Mutating a minibinder against ribosome-binding factor A

The target is ribosome-binding factor A from the Parcubacteria group.

Target sequence: MAKHKDEKLLFHLKDLAGDFLSRNSNRTSLITVTNVIMSSDLKRASILLSVLPKEKERVALLFANRLRPEFKEYVKEHSRMRILPQVTFLPDIGEQNRLRIEELSQSDRRPTQT

Starting binder sequence: SEEEIEDRQIALIIYLFENGYIDIDLSDEEWEKLEKKGKEFAEYLIKKGEKEPFSEEEIEAFLKMLNQ

The two are predicted to dock like this:
Amino acid sequence: MAKHKDEKLLFHLKDLAGDFLSRNSNRTSLITVTNVIMSSDLKRASILLSVLPKEKERVALLFANRLRPEFKEYVKEHSRMRILPQVTFLPDIGEQNRLRIEELSQSDRRPTQT
Amino acid sequence: SEEEIEDRQIALIIYLFENGYIDIDLSDEEWEKLEKKGKEFAEYLIKKGEKEPFSEEEIEAFLKMLNQ
């Protein structure tokens, strides 16, 4: 029971963060929310971002974290959450590693002429 | 300024995460300590006029603070 409510919370925060960042972005980079990880007591949330181009990642992450008070207000307006987690925006290192591994695997694939 | 301190604090946390010094699944106590000590360290670095990238000495000093 608690696990299902936690999953709905995670999806809701993910959607709200995506909407919020798209509305507040200056369009110099593409910011995608890839995951939300909650602490066991639900007081903290880590929101993982993927940023393109990669060179804009640090700026985008600093930008997102500077907007945390505004994001809290956005969540209040668009949800029924009474207790809002403390949010930190972090890079999605796992997604970056997965894409790199897939790229290396493709270079090792066998051509049809073998 | 408060914005400079926050930016440096966040940059430090991202640096630690990217380089494997901390994981995503820290306890609430570890997160609270990281944020509090990170802010104090960011203030220190700004007052010294230190700029990015973080030096090995700075990171080592910060990690010692966290382990206390």

Every structure and binding outcome here is a prediction drawn from a computed model of the interface, not a measurement.

1. E18D+E52D is predicted to be harmful relative to the starting binder, which remains the baseline. Binder E18, in helix 1, rests against target P91 despite the like charge of target E57 nearby, while binder E52 lies in a loop with no lasting contact. The mutant cannot be placed reliably on the target. Aspartate keeps the charge but is one carbon shorter, so it may fail to reach P91, although the effects of the two mutations cannot be separated here.

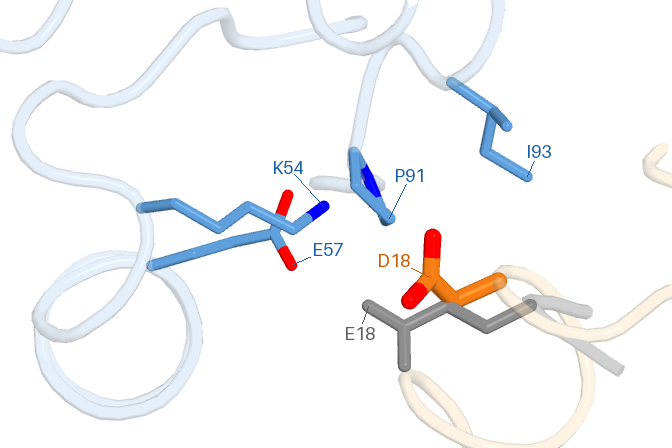
Binder mutation E18D, with the old side chain in gray, the new one in orange and target K54, E57, P91 and I93 in blue. Dashes in these pictures mark polar contacts in a single prediction; only those that persist from model to model count as bonds in the text.

2. F17M leaves predicted binding about the same, and the baseline is kept. Binder F17, in helix 1, covers a hydrophobic patch formed by target L90, P91 and I93. Methionine reaches the same residues, which suggests that a flexible nonpolar chain can stand in for the aromatic ring.

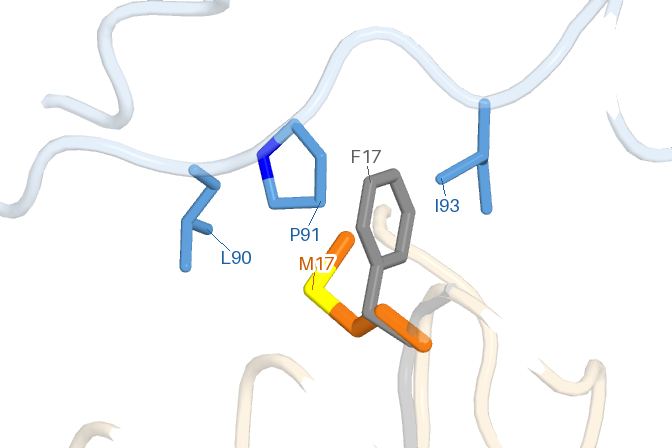
F17M beside target L90, P91 and I93, with the old binder superimposed on the new pose.

3. F17V+E32D is predicted to be harmless but no improvement, and is not adopted. The smaller valine keeps target P91 and I93 but loses L90. In helix 2, binder E32 only grazes target R44, whereas D32 forms a salt bridge with it, and binder D28 gains a hydrogen bond to the backbone of target S40. The polar gains may offset the lost packing, or each change may simply matter little.

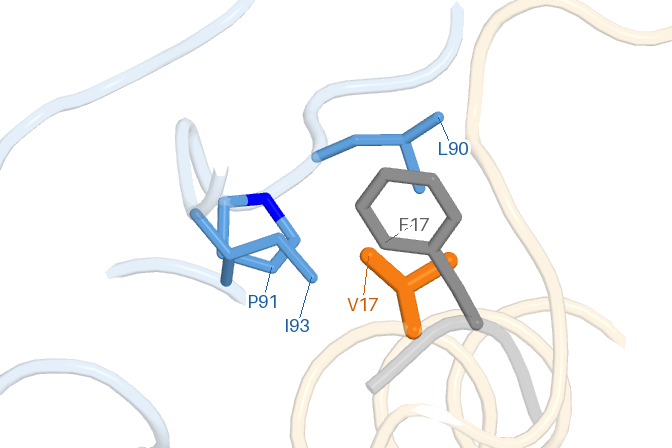
F17V with target L90, P91 and I93.

4. Y15H gives a better predicted binder and becomes the baseline. Neither tyrosine nor histidine at this helix 1 position makes a persistent contact with the target, so the contacts do not explain the gain. An indirect effect on the binder's own structure is possible.

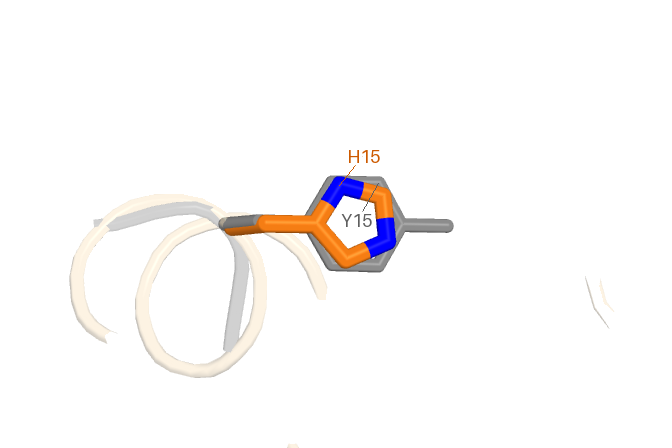
Y15H, with the old binder superimposed on the new pose and no target residue near enough to draw.

5. With A11I+L63V, predicted binding is essentially unchanged, and neither mutation is retained. Binder A11, in helix 1, lies at the edge of contact with target R58 and L62, and the larger isoleucine settles against L62. Binder position 63, in helix 3, has no stable contact as either leucine or valine. An added hydrophobic contact evidently does not guarantee a better design.

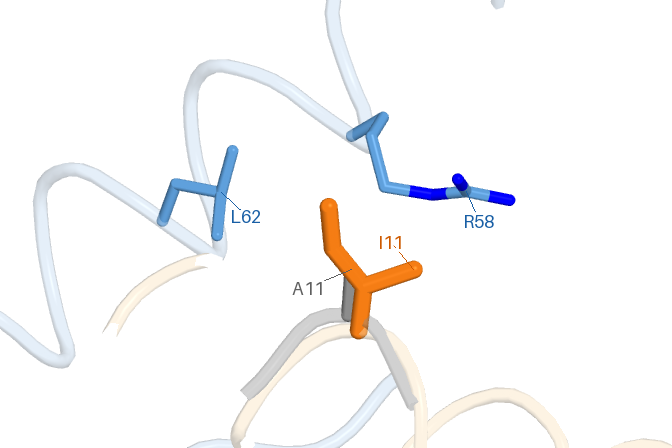
A11I with target R58 and L62.

6. I14F is predicted to be very harmful and is discarded. Binder I14, in helix 1, fits against L61 on a target helix and P91 on a target loop. With phenylalanine there, no dependable model of the complex emerges. Both side chains are hydrophobic, so the likely problem is shape: the site may have no room for a broad, rigid ring.

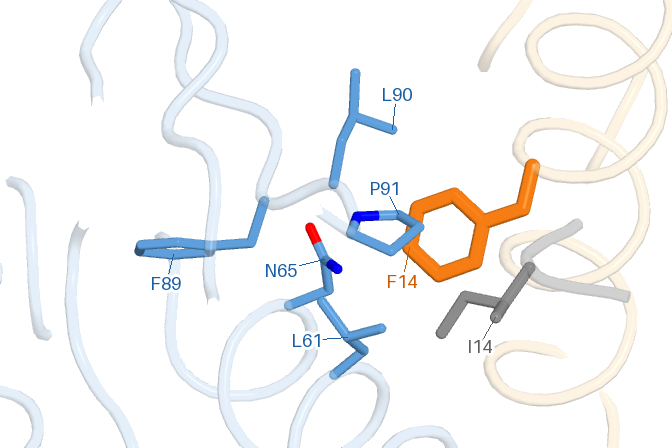
I14F among target L61, N65, F89, L90 and P91.

7. The I24D+D25V mutant is a far poorer predicted binder, so the baseline stands. From the binder's loop, I24 lies against target I37, S46, L48 and L90, a mostly nonpolar face of the target's strands, while binder D25 has no regular partner. The mutant has no well-defined binding position. Placing a carboxylate on that face would strip it of water with little compensation, which is a plausible cause, though D25V may contribute.

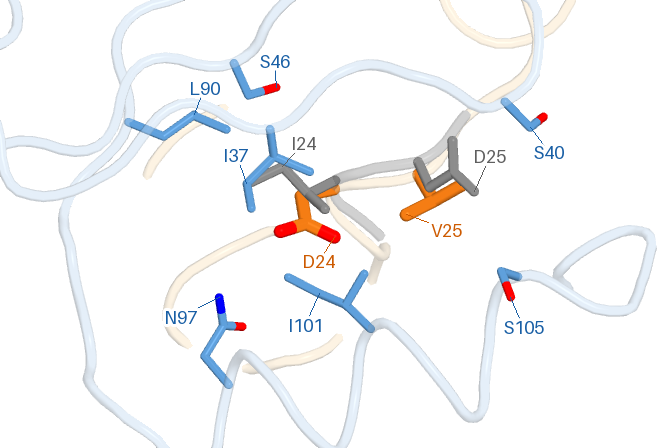
I24D+D25V overlaid on the earlier design's pose, with target residues including I37, S40, S46 and L90.

8. I24P+D28S is predicted to be helpful, and both mutations enter the baseline. Proline keeps the packing against target I37 and gives up L48 and L90, while its backbone forms a hydrogen bond with target S46. In helix 2, binder D28 had leaned on target K43 and formed a salt bridge with R44; serine instead hydrogen-bonds to target S39 and D41. Proline may stiffen the loop while staying nonpolar, and a neutral hydroxyl may suit the acidic D41 better than a carboxylate does. The gain cannot be assigned to either mutation alone.

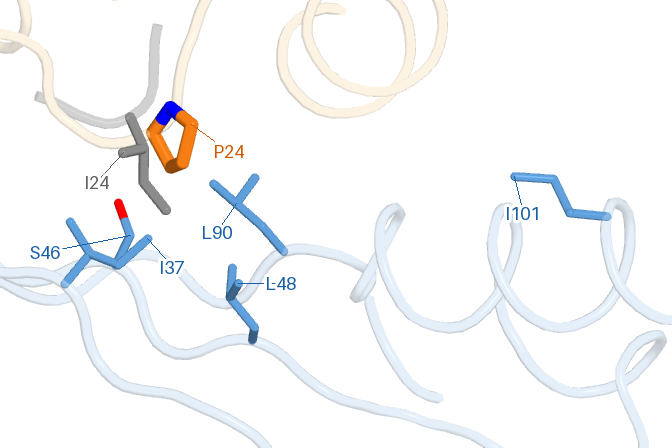
I24P with target I37, S46, L48, L90 and I101.

9. F17M+L26I makes no appreciable difference to predicted binding and is set aside. Methionine now holds only target L90, letting go of P91 and I93, and the change at binder position 26 removes a glancing contact with target S39. Binder S28 gains contact with target R44, while binder E18 and W31 lose target P91 and T88, respectively. The interface appears to tolerate some rearrangement of this packing.

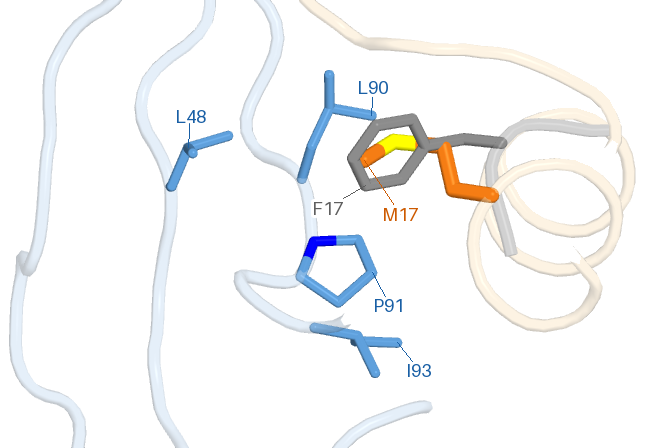
F17M with target L48, L90, P91 and I93.

10. A11R+E35R is predicted to be strongly harmful, and the baseline is unchanged. Binder E35, in helix 2, forms a salt bridge with target R44 and a hydrogen bond with Q86, while binder A11 just brushes target R58 and L62. The mutant's placement is too uncertain to read contacts from. Each mutation puts a bulky positive side chain near a target arginine, so repulsion or crowding at either site could be responsible.

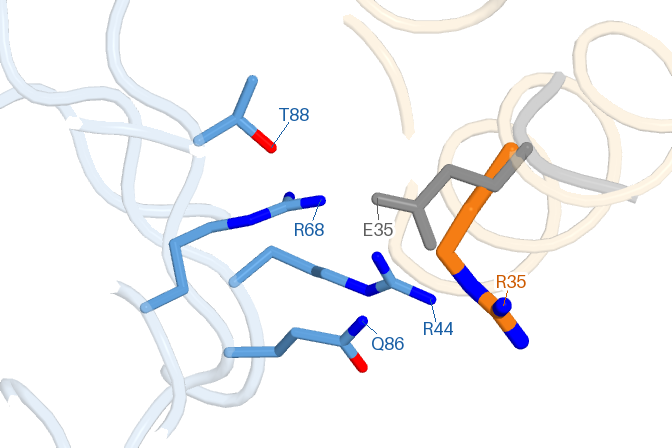
E35R overlaid on the earlier design's pose, with target R44, R68, Q86 and T88.

11. F17V+W31E yields a poorer predicted binder and is dropped. Binder W31, in helix 2, spreads across target R44, T88 and L90. Glutamate still lies against R44 and hydrogen-bonds to T88, but it does not reach L90, and neither does the new valine. Fresh contacts of binder P24 with target L48 and binder D25 with target I37 do not rescue the design. Since F17V was tolerated in mutant 3, suspicion falls on the loss of tryptophan's broad surface, or on uncovering L90 from both positions at once.

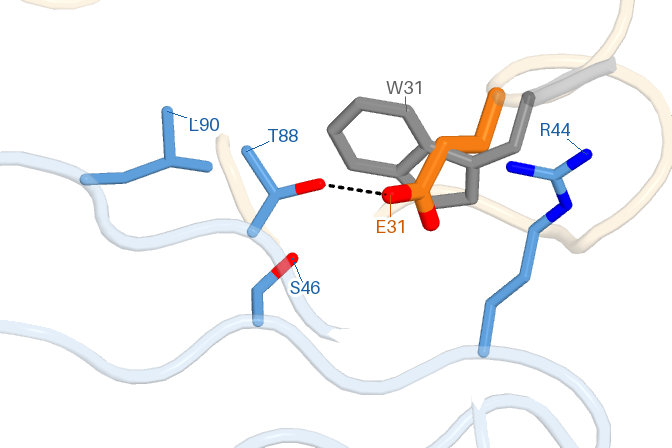
W31E with target R44, S46, T88 and L90.

12. E18D, this time alone, is predicted to be very harmful and is not kept. Aspartate leaves target P91 and forms a salt bridge with target K54, still close to the like charge of E57. The whole binder shifts: its D7 trades target R66 for R58 and picks up L62, its I10 gains target L61, and its F17 and P24 lose target L90 and I37, respectively. Glutamate's extra length probably helps hold helix 1 in register, and the new salt bridges do not appear to repay the displacement.

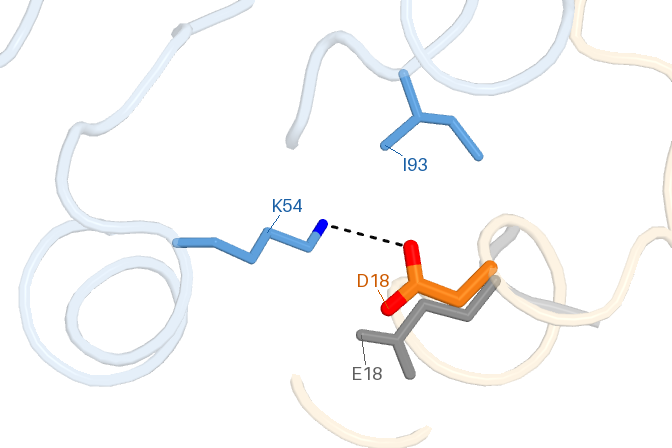
E18D with target K54 and I93, the old binder superimposed on the new pose.

13. E35K makes a much poorer predicted binder, so the baseline keeps its glutamate. The salt bridge to target R44 disappears, the hydrogen bond to target Q86 fades to a marginal contact, and binder S28 loses its hydrogen bond to target S39. This single mutation isolates position 35 and supports the inference that target R44 favors a negative partner there.

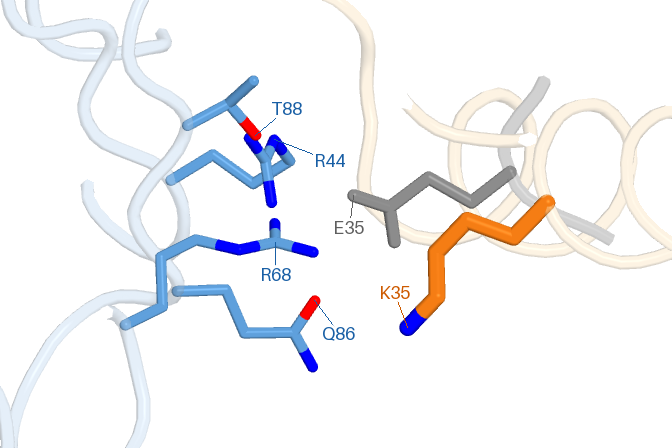
E35K with target R44, R68, Q86 and T88.

14. S28Y+E35S is predicted to be severely harmful and is rejected. In the baseline, binder S28 hydrogen-bonds to target S39 and D41, and binder E35 engages target R44 and Q86. No trustworthy arrangement is found for the mutant. Tyrosine may be too large for the space beside the target loop, and serine at 35 has no charge to offer R44. Either could account for the loss.

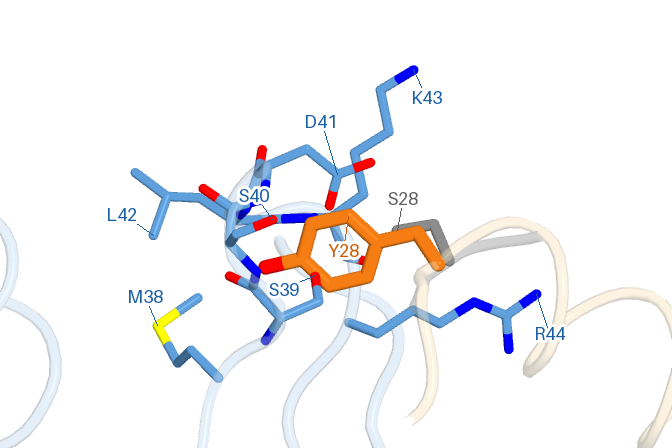
S28Y overlaid on the earlier design's pose, with target residues including S39, D41, K43 and R44.

15. The I14T mutant is a far poorer predicted binder, and isoleucine stays. Binder I14 sits against target L61 and P91, but with threonine the complex can no longer be modeled with confidence. Threonine branches like isoleucine, yet is smaller and carries a hydroxyl. Taken with I14F, this suggests a site that needs both nonpolar character and a close fit.

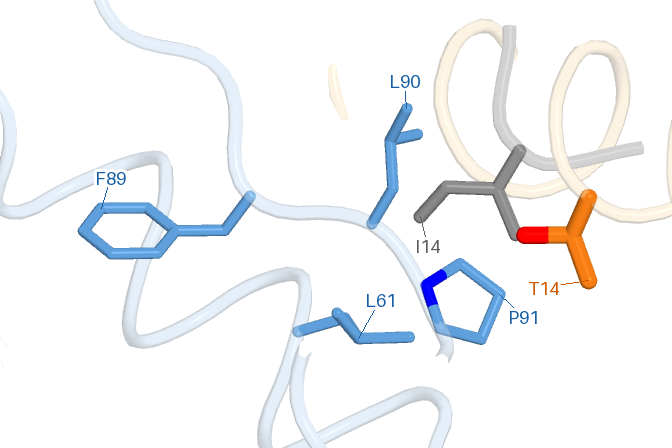
I14T with target L61, F89, L90 and P91.

16. E3I is predicted to be helpful and joins the baseline. Binder E3, near the start of helix 1, makes only slight contact with target R66, and isoleucine makes no consistent contact at all. The interface offers no explanation. Removing a charge from the binder's very acidic N-terminus might steady the helix, but that is conjecture.

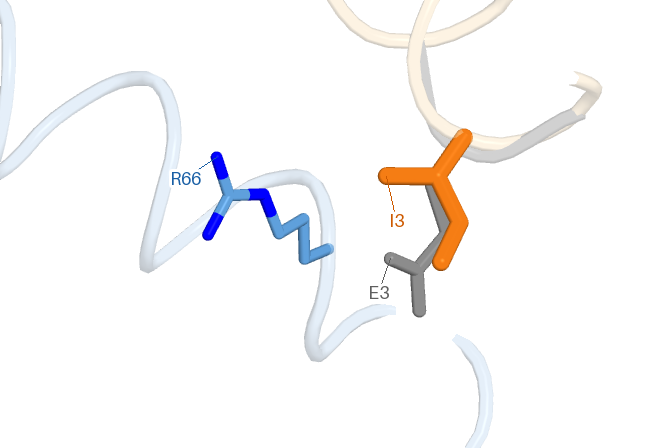
E3I with target R66.

17. D23P+E35D produces a better predicted binder, which becomes the baseline. Binder position 23, in the loop, has no sustained target contact before or after. Aspartate at 35 preserves the salt bridge with target R44, while binder S28 loses its hydrogen bond to target S39. These contacts do not account for the gain. A second proline beside P24 may help preset the loop's shape, or the shorter acid may sit more favorably against R44, but neither mutation is tested alone.

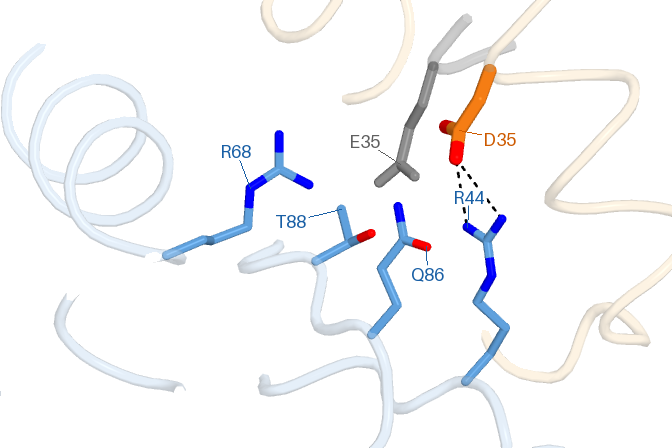
E35D with target R44, R68, Q86 and T88.

18. F17L is predicted to be highly harmful, so the baseline is retained. Phenylalanine spans target L90, P91 and I93, whereas the leucine mutant finds no convincing position on the target. Methionine and valine were tolerated in earlier baselines, so neither smaller size nor loss of the ring is a sufficient explanation. Leucine's particular shape may matter, but the cause is unresolved.

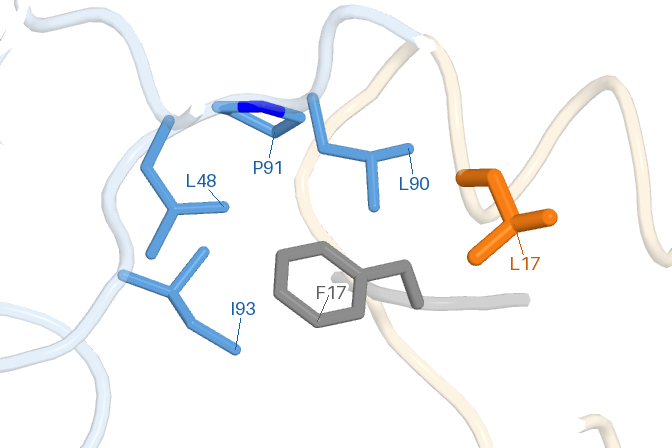
F17L overlaid on the earlier design's pose, with target L48, L90, P91 and I93.

19. F17V+S55T is predicted to be neutral and is not carried forward. Valine contacts target L90 and P91 but not I93, and binder S28 regains its hydrogen bond to target S39. Binder position 55, in a loop, has no steady partner in either form. Valine is thus tolerated, at least alongside S55T, in the very baseline where leucine was not.

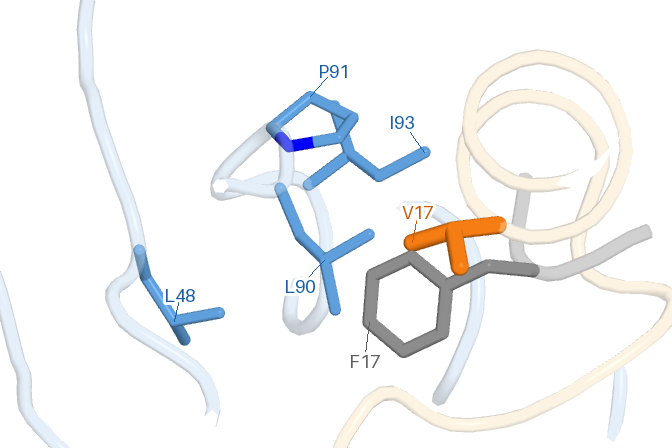
F17V with target L48, L90, P91 and I93.

The best design overall is mutant 17, which carries E3I+Y15H+D23P+I24P+D28S+E35D. It is a far better predicted binder than the starting design, and its interface is modeled with confidence.

Final binder sequence: SEIEIEDRQIALIIHLFENGYIPPDLSSEEWEKLDKKGKEFAEYLIKKGEKEPFSEEEIEAFLKMLNQ

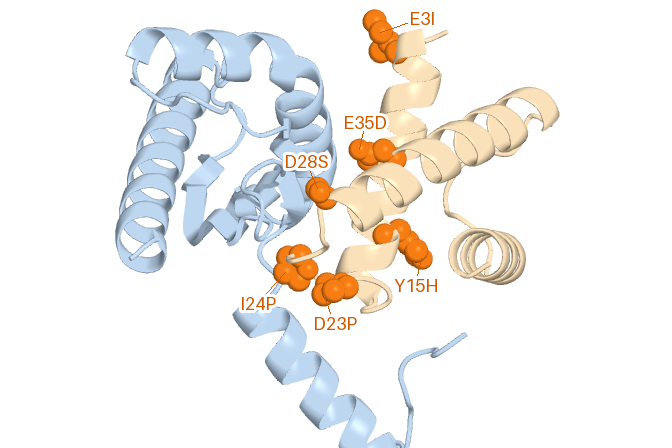
The whole final complex, with the target in pale blue, the binder in pale orange and side chains that differ from the start as orange spheres.

For this target, the predictions favor a binder whose first helix lays nonpolar side chains along the target surface: I10 on target L62 and N65, I14 on target L61 and P91, and F17 on target L90, P91 and I93. Position 14 favors isoleucine over both a larger ring and a smaller polar group. Position 17 accepts phenylalanine, methionine or valine in the settings tried, but not leucine. Position 18 favors glutamate, apparently because it is long enough to reach target P91.

In the binder's loop and second helix, the favored pattern is a nonpolar residue at 24 against target I37, a small polar residue at 28 beside target D41, tryptophan at 31 across target R44, T88 and L90, and an acid of either length at 35 to pair with R44. The evidence for 24, 28 and 31 comes from paired mutations and is less certain. Binder D7 and E52 form salt bridges with target R66 and R58, respectively, in the final model, though neither was tested alone. Binder I3, H15 and P23 arrived with predicted gains despite making no steady contact.

The predictions argue against shortening binder E18, changing the fit at 14 and placing a positive charge at 35. More tentatively, they also disfavor an acid at 24 or 31, a bulky residue at 28 and a neutral one at 35.